User: How does a binder grip a surface where greasy side chains lie among acidic ones, which are costly to strip of water? The target is a Comamonas protein involved in mRNA turnover and stability.

Target sequence: MKVSFFWIFSQDEKYPDCCTDIISEDGVDILACLLNDDGGQGYKNSIEWIDYGISKINKVIGNELKDFSWDRDSWGVNLRDDMAVIYSLLDDEYFVTMKINDFYDVLLRWRDFLNEDGENSVVVQK

Starting minibinder: MSYKYEKLDEAEAAEFLKSGEFKDLVAAFGKSPSALDANEEARELLRLFAENGDVLFEQAESPQEKFIVRQLQRYAKRQ

This is the structural model for those sequences.
């Protein structure tokens, strides 16, 4: 798994983005779609939603919850046992599965990247 | 005119993805995909995705735009 985080500068604004190899069979970067889903409210409003998800993922990993579903505007994830299933809320043929610990680590790193509000790039390889 | 809707090269695909026609189509699709079937202009734009989905996908700049292009392509081919 390879995940890259970076900032895009356009006009007088900047937006976070990512590129991953967690893709559908027709080439859609499903993990990037989930991470970029801010419900149209901007990436800083995602941090609270991400922190909520992180707390629940910890409980699934620690066996305090059997499962947990966590979604935003267009994309969601179901967390159960040792797996995360990332899916589209619009088309149920768009989903991918990854290890819950890998998803958790990516999510922690994405949150940290958004909080840096930074000018650097981050590459995560596992 | 008819040439405009048959095949797109990379530059034409990139230009279309920045157009108001694309933005309006995406907004309408998000609200009511089935309403597009009753609109002649929307049906012609959907054929563009059936014929040119791959080049439009390649030229889309964000993961979400690429997903939207696939959604429009799949919808256009089912009609």
């Amino acid at each position: 798994m390879k995940v890259s985080f970076f900032w895009i500068f356009s006009q007088d604004e900047k937006y976070p983005d990512c590129c991953t190899d967690i893709i559908s069979e027709d080439g859609v970067d499903i993990l990037a779609c989930l991470l970029n889903d801010d419900g149209g409210q901007g990436y800083k409003n995602s941090i609270e939603w991400i922190d909520y998800g992180i707390s629940k993922i910890n409980k699934v990993i620690g066996n305090e919850l059997k499962d947990f579903s966590w979604d935003r505007d267009s994309w969601g994830v179901n967390l159960r046992d040792d797996m995360a299933v990332i899916y589209s809320l619009l088309d149920d043929e768009y989903f991918v599965t990854m290890k819950i610990n890998d998803f958790y680590d990516v999510l922690l790193r994405w949150r940290d990247f958004l909080n840096e509000d930074g000018e650097n790039s981050v590459v995560v390889q596992k | 005119m008819s040439y405009k809707y048959e095949k797109l090269d990379e530059a034409e695909a990139a230009e279309f993805l920045k157009s108001g026609e694309f933005k309006d189509l995406v907004a309408a699709f998000g609200k009511s995909p089935s309403a597009l079937d009753a609109n002649e202009e929307a049906r012609e734009l959907l054929r563009l995705f059936a014929e040119n989905g791959d080049v439009l996908f390649e030229q889309a700049e964000s993961p979400q735009e690429k997903f939207i292009v696939r959604q429009l392509q799949r919808y256009a081919k089912r009609q």

Advisor: It has to cover the nonpolar surface while leaving polar groups with partners or solvent. This 79-residue binder approaches mainly through helix 5, facing the target's Val28, Trp75 and Tyr94 and its acidic loop residues Asp26, Asp91 and Glu93. Every structure and binding effect here is computed, not measured. Each candidate carries swaps in the binder and is compared with the template, the best design so far.

User: What does p.Gly30Lys do in helix 2?

Advisor: Predicted affinity is lower. Neither glycine nor lysine makes a lasting contact with the target here, so the contacts do not explain the loss. The starting design remains the template.

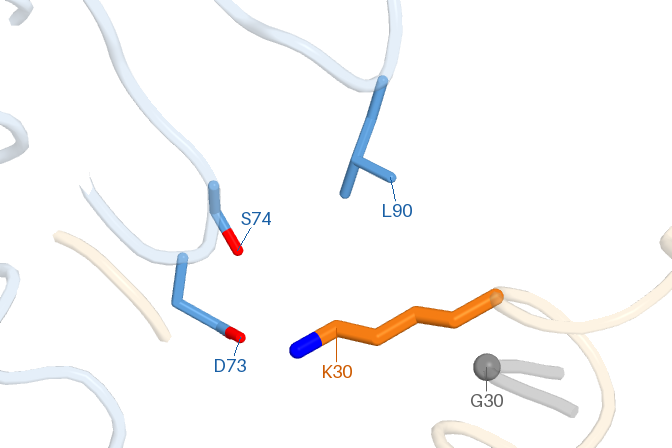
The swap p.Gly30Lys near target Asp73, Ser74 and Leu90, with the old residue gray, the new one orange and the target's residues blue. Only one of the repeated predictions is pictured each time, with dashes for its possible hydrogen bonds; some don't hold up in repeat predictions, and the text doesn't count them.

User: What about p.Pro63Glu/p.Arg70Gln/p.Arg74Lys, all in helix 5?

Advisor: This candidate is a far poorer predicted binder. In the template, Pro63 rests against target Ala32, Arg70 hydrogen-bonds to the backbone of target Asp26, and Arg74 forms salt bridges with target Asp91 and Glu93. The candidate cannot be placed reliably, and no single swap can be blamed.

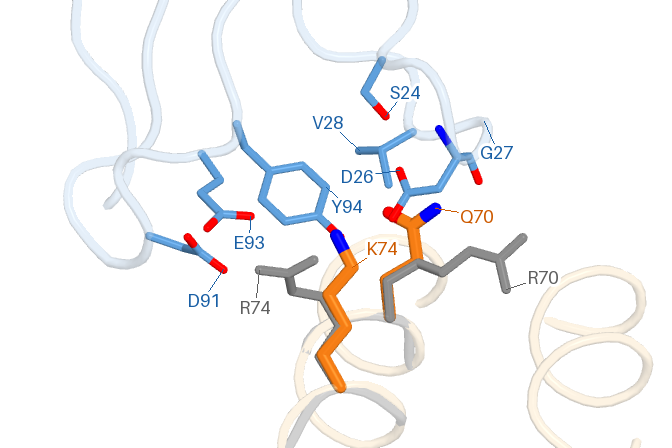
The swaps p.Arg74Lys/p.Arg70Gln, overlaid on the template's pose near target Asp26, Asp91 and Glu93.

User: And p.Phe57Leu/p.Arg70Glu/p.Gln71Met?

Advisor: The combination is computed to be strongly unfavorable, with no dependable bound arrangement. It changes Phe57, which reaches from helix 4 to target Gly27 and Val28, and Gln71, which hydrogen-bonds to target Asp91. It also puts an acid where Arg70 meets target Asp26, so repulsion may contribute.

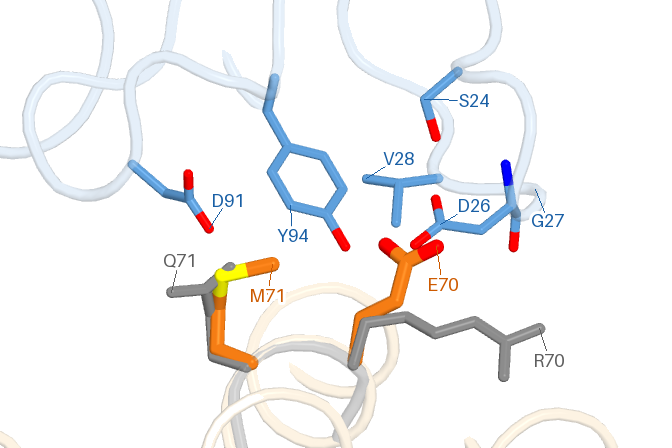
The swaps p.Gln71Met/p.Arg70Glu, overlaid on the template's pose near target Asp26, Val28 and Asp91.

User: How does p.Gln71Leu fare alone?

Advisor: Predicted affinity is higher, and this becomes the template. Leucine gives up the hydrogen bond to target Asp91 but still lies against it and now reaches target Leu90. The binder's Arg74 trades its salt bridge with target Glu93 for simple contact. The added nonpolar contact plausibly outweighs these polar losses.

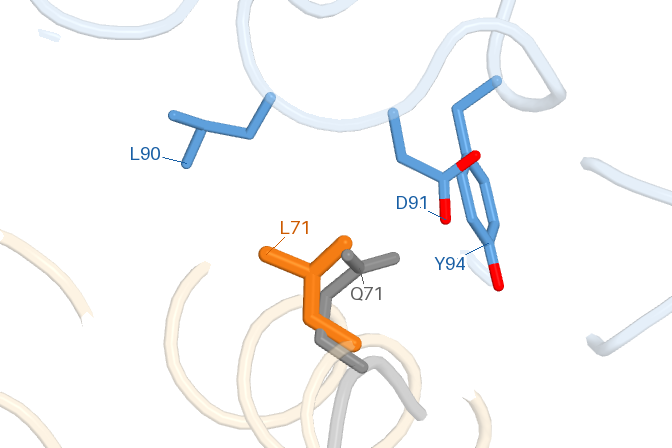
The swap p.Gln71Leu beside target Leu90, Asp91 and Tyr94.

User: What comes of p.Gly30Lys/p.Gln64Asn/p.Arg74Lys?

Advisor: It is a better predicted binder, and all three swaps enter the template. Lys30 now forms a salt bridge with target Asp73 and touches target Leu90. Where Gln64 only grazes the target, the shorter Asn64 hydrogen-bonds to target Trp75 and the backbone of target Cys33. Lys74 keeps the salt bridge to target Asp91 and restores the one to target Glu93. The binder's Pro63 and Leu71 also gain contact with target Cys33 and Tyr94, respectively.

The credit belongs to the set. Lys30 alone is computed to be unfavorable in the starting design, so its contacts apparently depend on its surroundings.

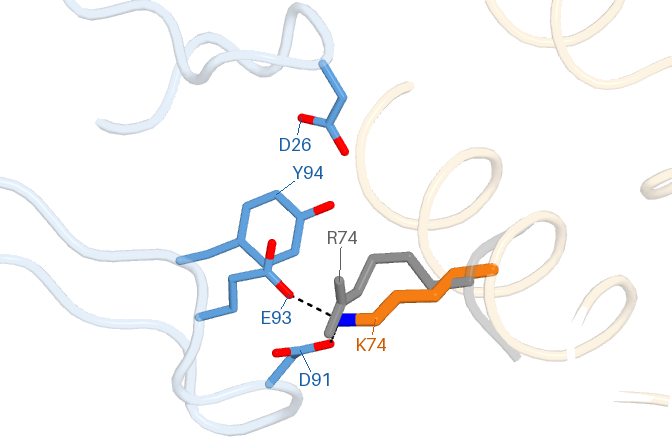
The swap p.Arg74Lys among target Asp26, Asp91, Glu93 and Tyr94.

User: What happens with p.Phe67Gln, in helix 5?

Advisor: Predicted affinity is much lower. Phe67 nestles among target Val28, Trp75, Ser88, Leu90 and Tyr94. Glutamine still meets target Val28 and Trp75 and hydrogen-bonds to target Ser88, but loses the others. That bond seems a poor exchange for the broad face of a ring.

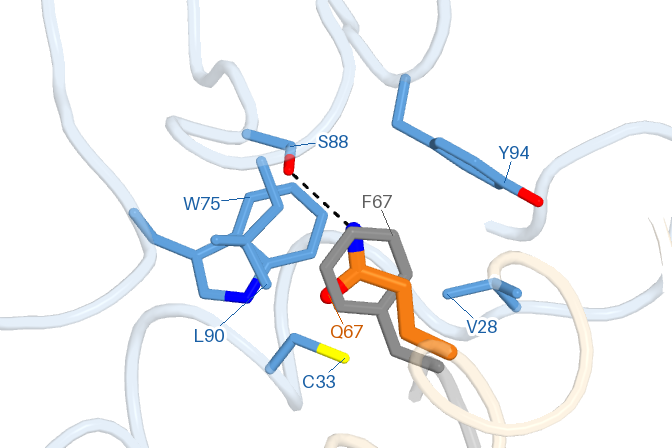
The swap p.Phe67Gln among target Val28, Trp75, Ser88 and Tyr94.

User: And p.Lys30Phe/p.Ser62Asp/p.Phe67Gln together?

Advisor: They make a far poorer predicted binder, whose position on the target is uncertain. The candidate repeats the damaging Gln67 and removes the charge that pairs with target Asp73. The binder's loop residue Ser62 has no stable contact to lose, and its share is unknown.

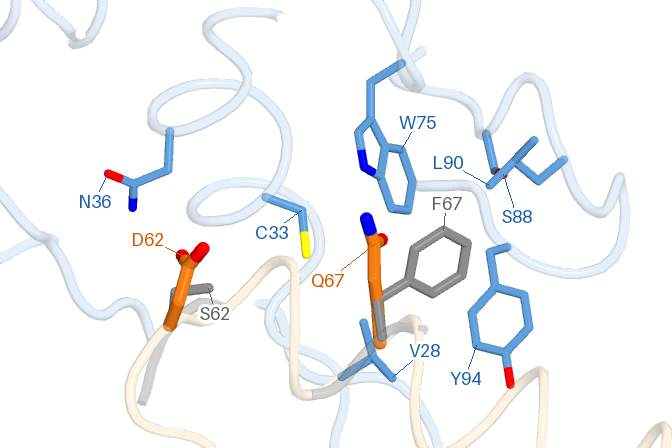
The swaps p.Phe67Gln/p.Ser62Asp, overlaid on the template's pose near target Val28, Asn36 and Trp75.

User: What does p.Arg70Glu do by itself?

Advisor: The swap is computed to be highly unfavorable, and no trustworthy complex emerges. Arg70 lies along target Asp26 and Val28 and donates a hydrogen bond to the backbone of the former. Glutamate cannot donate that bond, and the acidic loop probably repels it.

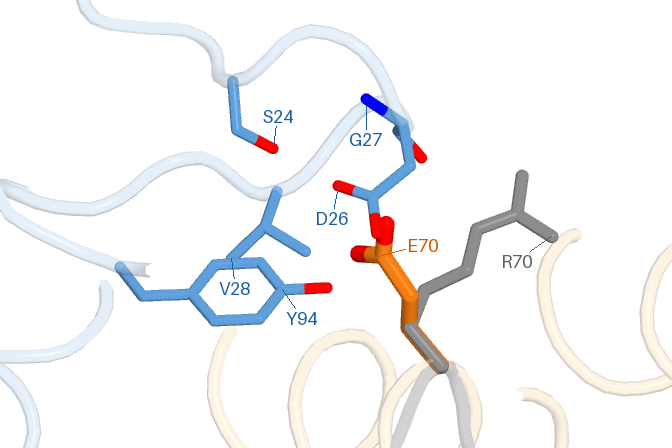
The swap p.Arg70Glu, overlaid on the template's pose near target Asp26, Gly27 and Val28.

User: How about p.Pro63Phe?

Advisor: Predicted affinity is far lower. Pro63 fits against target Ala32 and Cys33 at the start of helix 5, a place that suits proline's rigid backbone. A bulky phenyl group may crowd that spot, though there is no reliable bound model to confirm it.

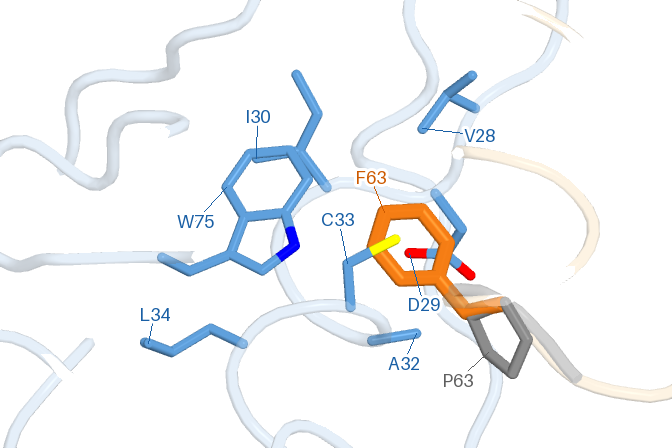
The swap p.Pro63Phe, overlaid on the template's pose near target Ala32, Cys33 and Trp75.

User: What is the effect of p.Phe67His?

Advisor: Predicted affinity is about the same, and the template keeps Phe67. Histidine preserves contact with target Val28, Trp75, Leu90 and Tyr94 while hydrogen-bonding to target Ser88. Glutamine also bonds to that serine yet fares badly, which suggests that the flat aromatic shape is what matters.

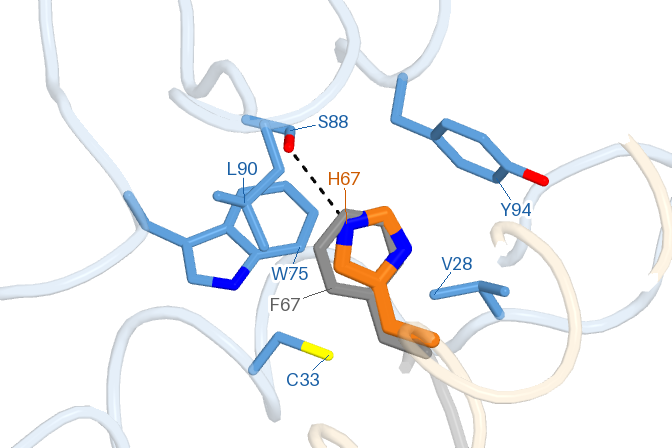
The swap p.Phe67His among target Val28, Trp75, Ser88 and Tyr94.

User: And p.Glu61Gln, in the loop before helix 5?

Advisor: It is computed to be roughly neutral and is not kept. Glu61 only brushes target Tyr15 and Asp17, and glutamine brushes just the latter. Charge seems to matter little at so marginal a contact.

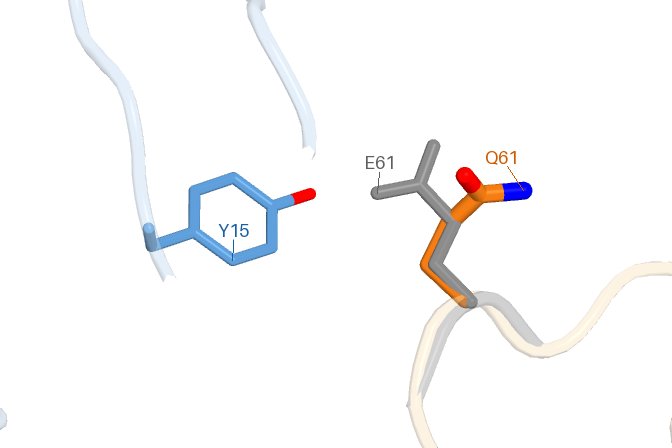
The swap p.Glu61Gln near target Tyr15.

User: How does p.Pro63Leu/p.Asn64Gln/p.Phe67Tyr turn out?

Advisor: It is a much poorer predicted binder, although its contacts look reasonable. Leu63 touches target Ala32 and Asn36, Gln64 retains the hydrogen bonds of Asn64, and Tyr67 bonds to target Ser88 while losing target Leu90. The binder's Arg78 even gains a salt bridge with target Glu93. Some close contact with target Cys33 disappears, but the contacts do not readily explain so large a drop.

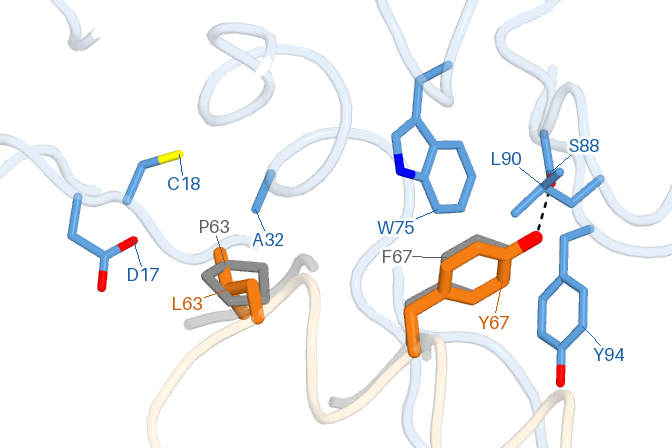
The swaps p.Phe67Tyr/p.Pro63Leu near target Ala32, Trp75, Ser88 and Tyr94.

User: What about p.Lys30Arg/p.Phe57His/p.Pro63Glu?

Advisor: Predicted affinity is much lower, and the binding geometry is unresolved. Arginine could in principle still pair with target Asp73, but the other swaps put more polar groups where the template meets target Gly27, Ala32 and Cys33. Every candidate so far that replaces Pro63 fares badly, making that swap a suspect, though it is not isolated here.

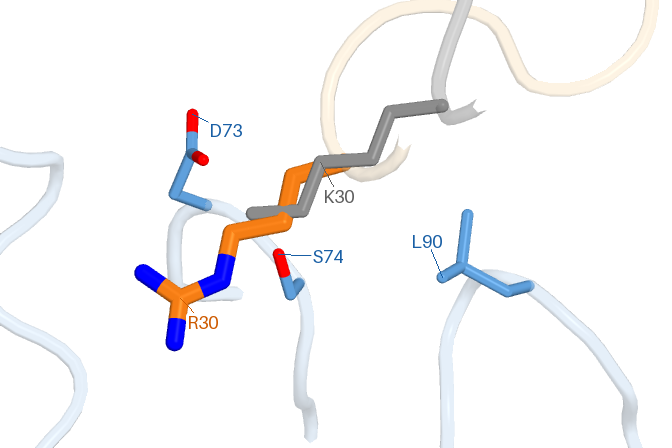
The swap p.Lys30Arg near target Asp73, Ser74 and Leu90.

User: What does p.Phe67Arg give?

Advisor: A far poorer predicted binder, with no convincing placement. Despite the site's many acids, Phe67 occupies a largely nonpolar hollow lined by target Val28, Trp75, Leu90 and Tyr94. Burying a flexible, charged side chain there is probably costly.

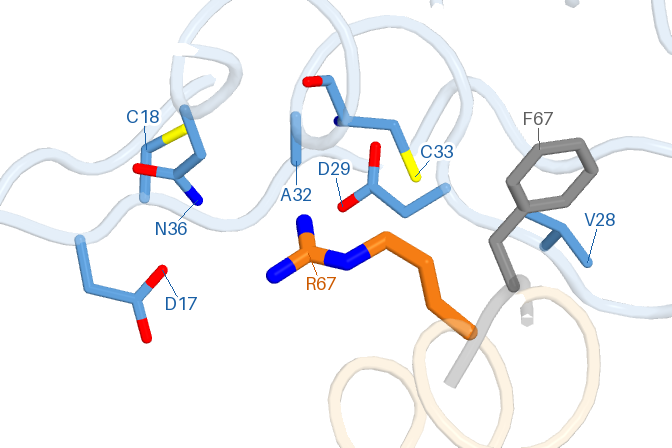
The swap p.Phe67Arg with target Asp17, Val28, Asp29 and Cys33.

User: And p.Phe57Ile/p.Ile68Val/p.Leu71Asp?

Advisor: These swaps are computed to be very unfavorable, leaving the complex poorly defined. Aspartate brings a negative charge to where Leu71 meets target Leu90, Asp91 and Tyr94, a likely mismatch. The other swaps shrink side chains near target Gly27 and Leu90 and may also contribute.

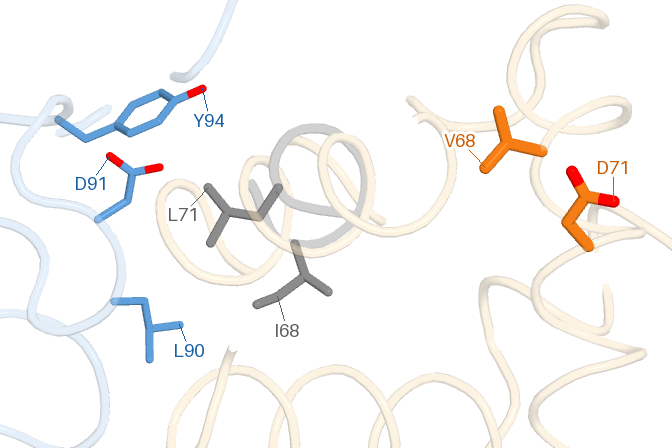
The swaps p.Leu71Asp/p.Ile68Val, overlaid on the template's pose near target Leu90, Asp91 and Tyr94.

User: How does p.Glu61Val/p.Leu71Glu/p.Lys74Arg compare?

Advisor: Its predicted affinity is lower. Glu71 sits close to the like charge of target Asp91 and lacks leucine's contacts with target Leu90 and Tyr94. The binder's Lys30 loses its salt bridge, and its Phe67 loses target Ser88. Arg74 keeps the salt bridges of Lys74 and hydrogen-bonds to target Tyr94, apparently without compensating, while Val61 merely skims target Asp17.

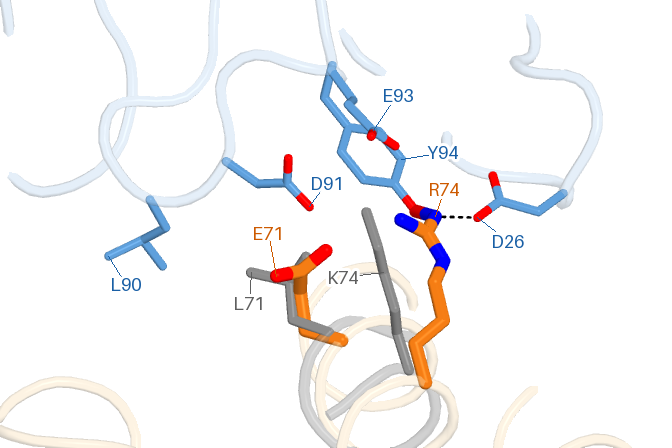
The swaps p.Lys74Arg/p.Leu71Glu beside target Leu90, Asp91, Glu93 and Tyr94.

User: What about p.Arg70Gln alone?

Advisor: Predicted affinity is far lower, and the candidate has no well-defined bound position. Glutamine is neutral, so repulsion cannot be the whole story at this position. Arginine's reach, positive charge and hydrogen bonding probably work together against target Asp26 and Val28.

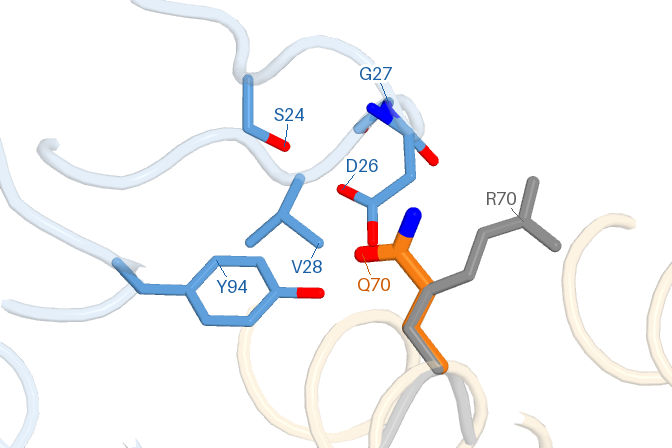
The swap p.Arg70Gln, overlaid on the template's pose near target Asp26, Gly27 and Val28.

User: What follows from p.Arg70Glu/p.Leu71Phe/p.Lys74Met?

Advisor: The candidate is a much poorer predicted binder and cannot be positioned with confidence. Glu70 is already damaging alone, and methionine cannot form the salt bridges of Lys74 with target Asp91 and Glu93. Little can be learned about Phe71 in that company.

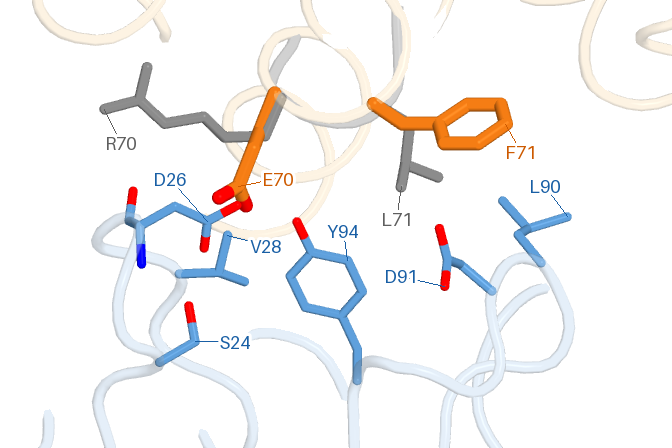
The swaps p.Leu71Phe/p.Arg70Glu, overlaid on the template's pose near target Asp26, Leu90 and Asp91.

User: And p.Met1Gly/p.Ile68Phe/p.Arg78Lys?

Advisor: The set is computed to be favorable and joins the template. In helix 5, Ile68 scarcely reaches target Leu90, whereas Phe68 settles against it, and the binder's Lys30 and Phe67 give up their contact with that leucine. Binder positions 1 and 78 have no persistent target contact before or after. The new ring is the most visible explanation, but no candidate tests it alone.

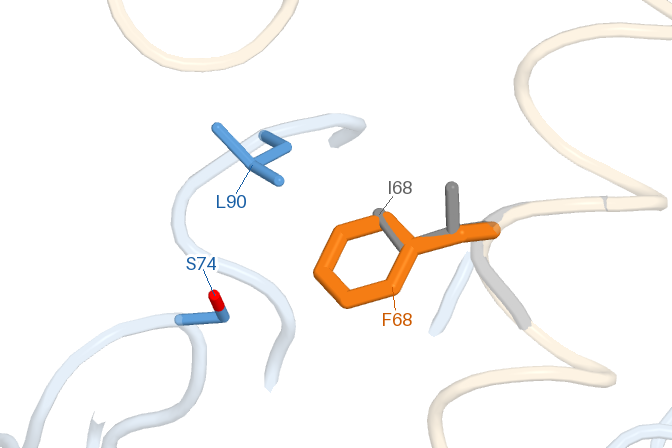
The swap p.Ile68Phe near target Ser74 and Leu90.

User: Which design comes out best overall?

Advisor: That latest template, a far better predicted binder than the start, with a confidently modelled interface. It carries p.Met1Gly/p.Gly30Lys/p.Gln64Asn/p.Ile68Phe/p.Gln71Leu/p.Arg74Lys/p.Arg78Lys.

Its sequence: GSYKYEKLDEAEAAEFLKSGEFKDLVAAFKKSPSALDANEEARELLRLFAENGDVLFEQAESPNEKFFVRLLQKYAKKQ

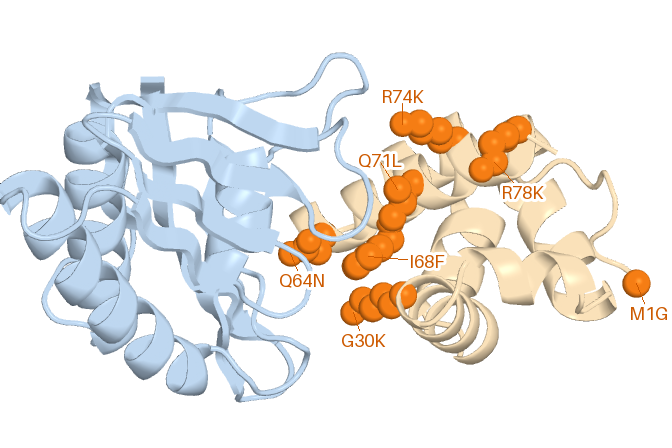
The whole final complex, with the target pale blue, the binder pale orange and side chains that differ from the start as orange spheres.

User: So what does this target want from a binder?

Advisor: The predictions favor a helix with a nonpolar center and positive charges facing the acidic loops. Single swaps give the clearest evidence: compact Pro63 against target Ala32 and Cys33, phenylalanine or histidine at position 67 among target Val28, Trp75 and Tyr94, Arg70 at target Asp26, and leucine over glutamine at position 71 beside target Leu90.

Other features are favored only as parts of combinations: Asn64 bonding to target Cys33 and Trp75, Phe68 covering target Leu90, Lys30 pairing with target Asp73, and Lys74 pairing with target Asp91 and Glu93. The binder's Phe57 stays against target Gly27, though it is never varied alone.

The predictions disfavor acids at binder position 70 and probably 71, a bulky replacement for Pro63, and glutamine or arginine in place of the ring at 67. Even neutral glutamine is computed to be a poor substitute for Arg70, and an added hydrogen bond or salt bridge does not by itself ensure higher predicted affinity.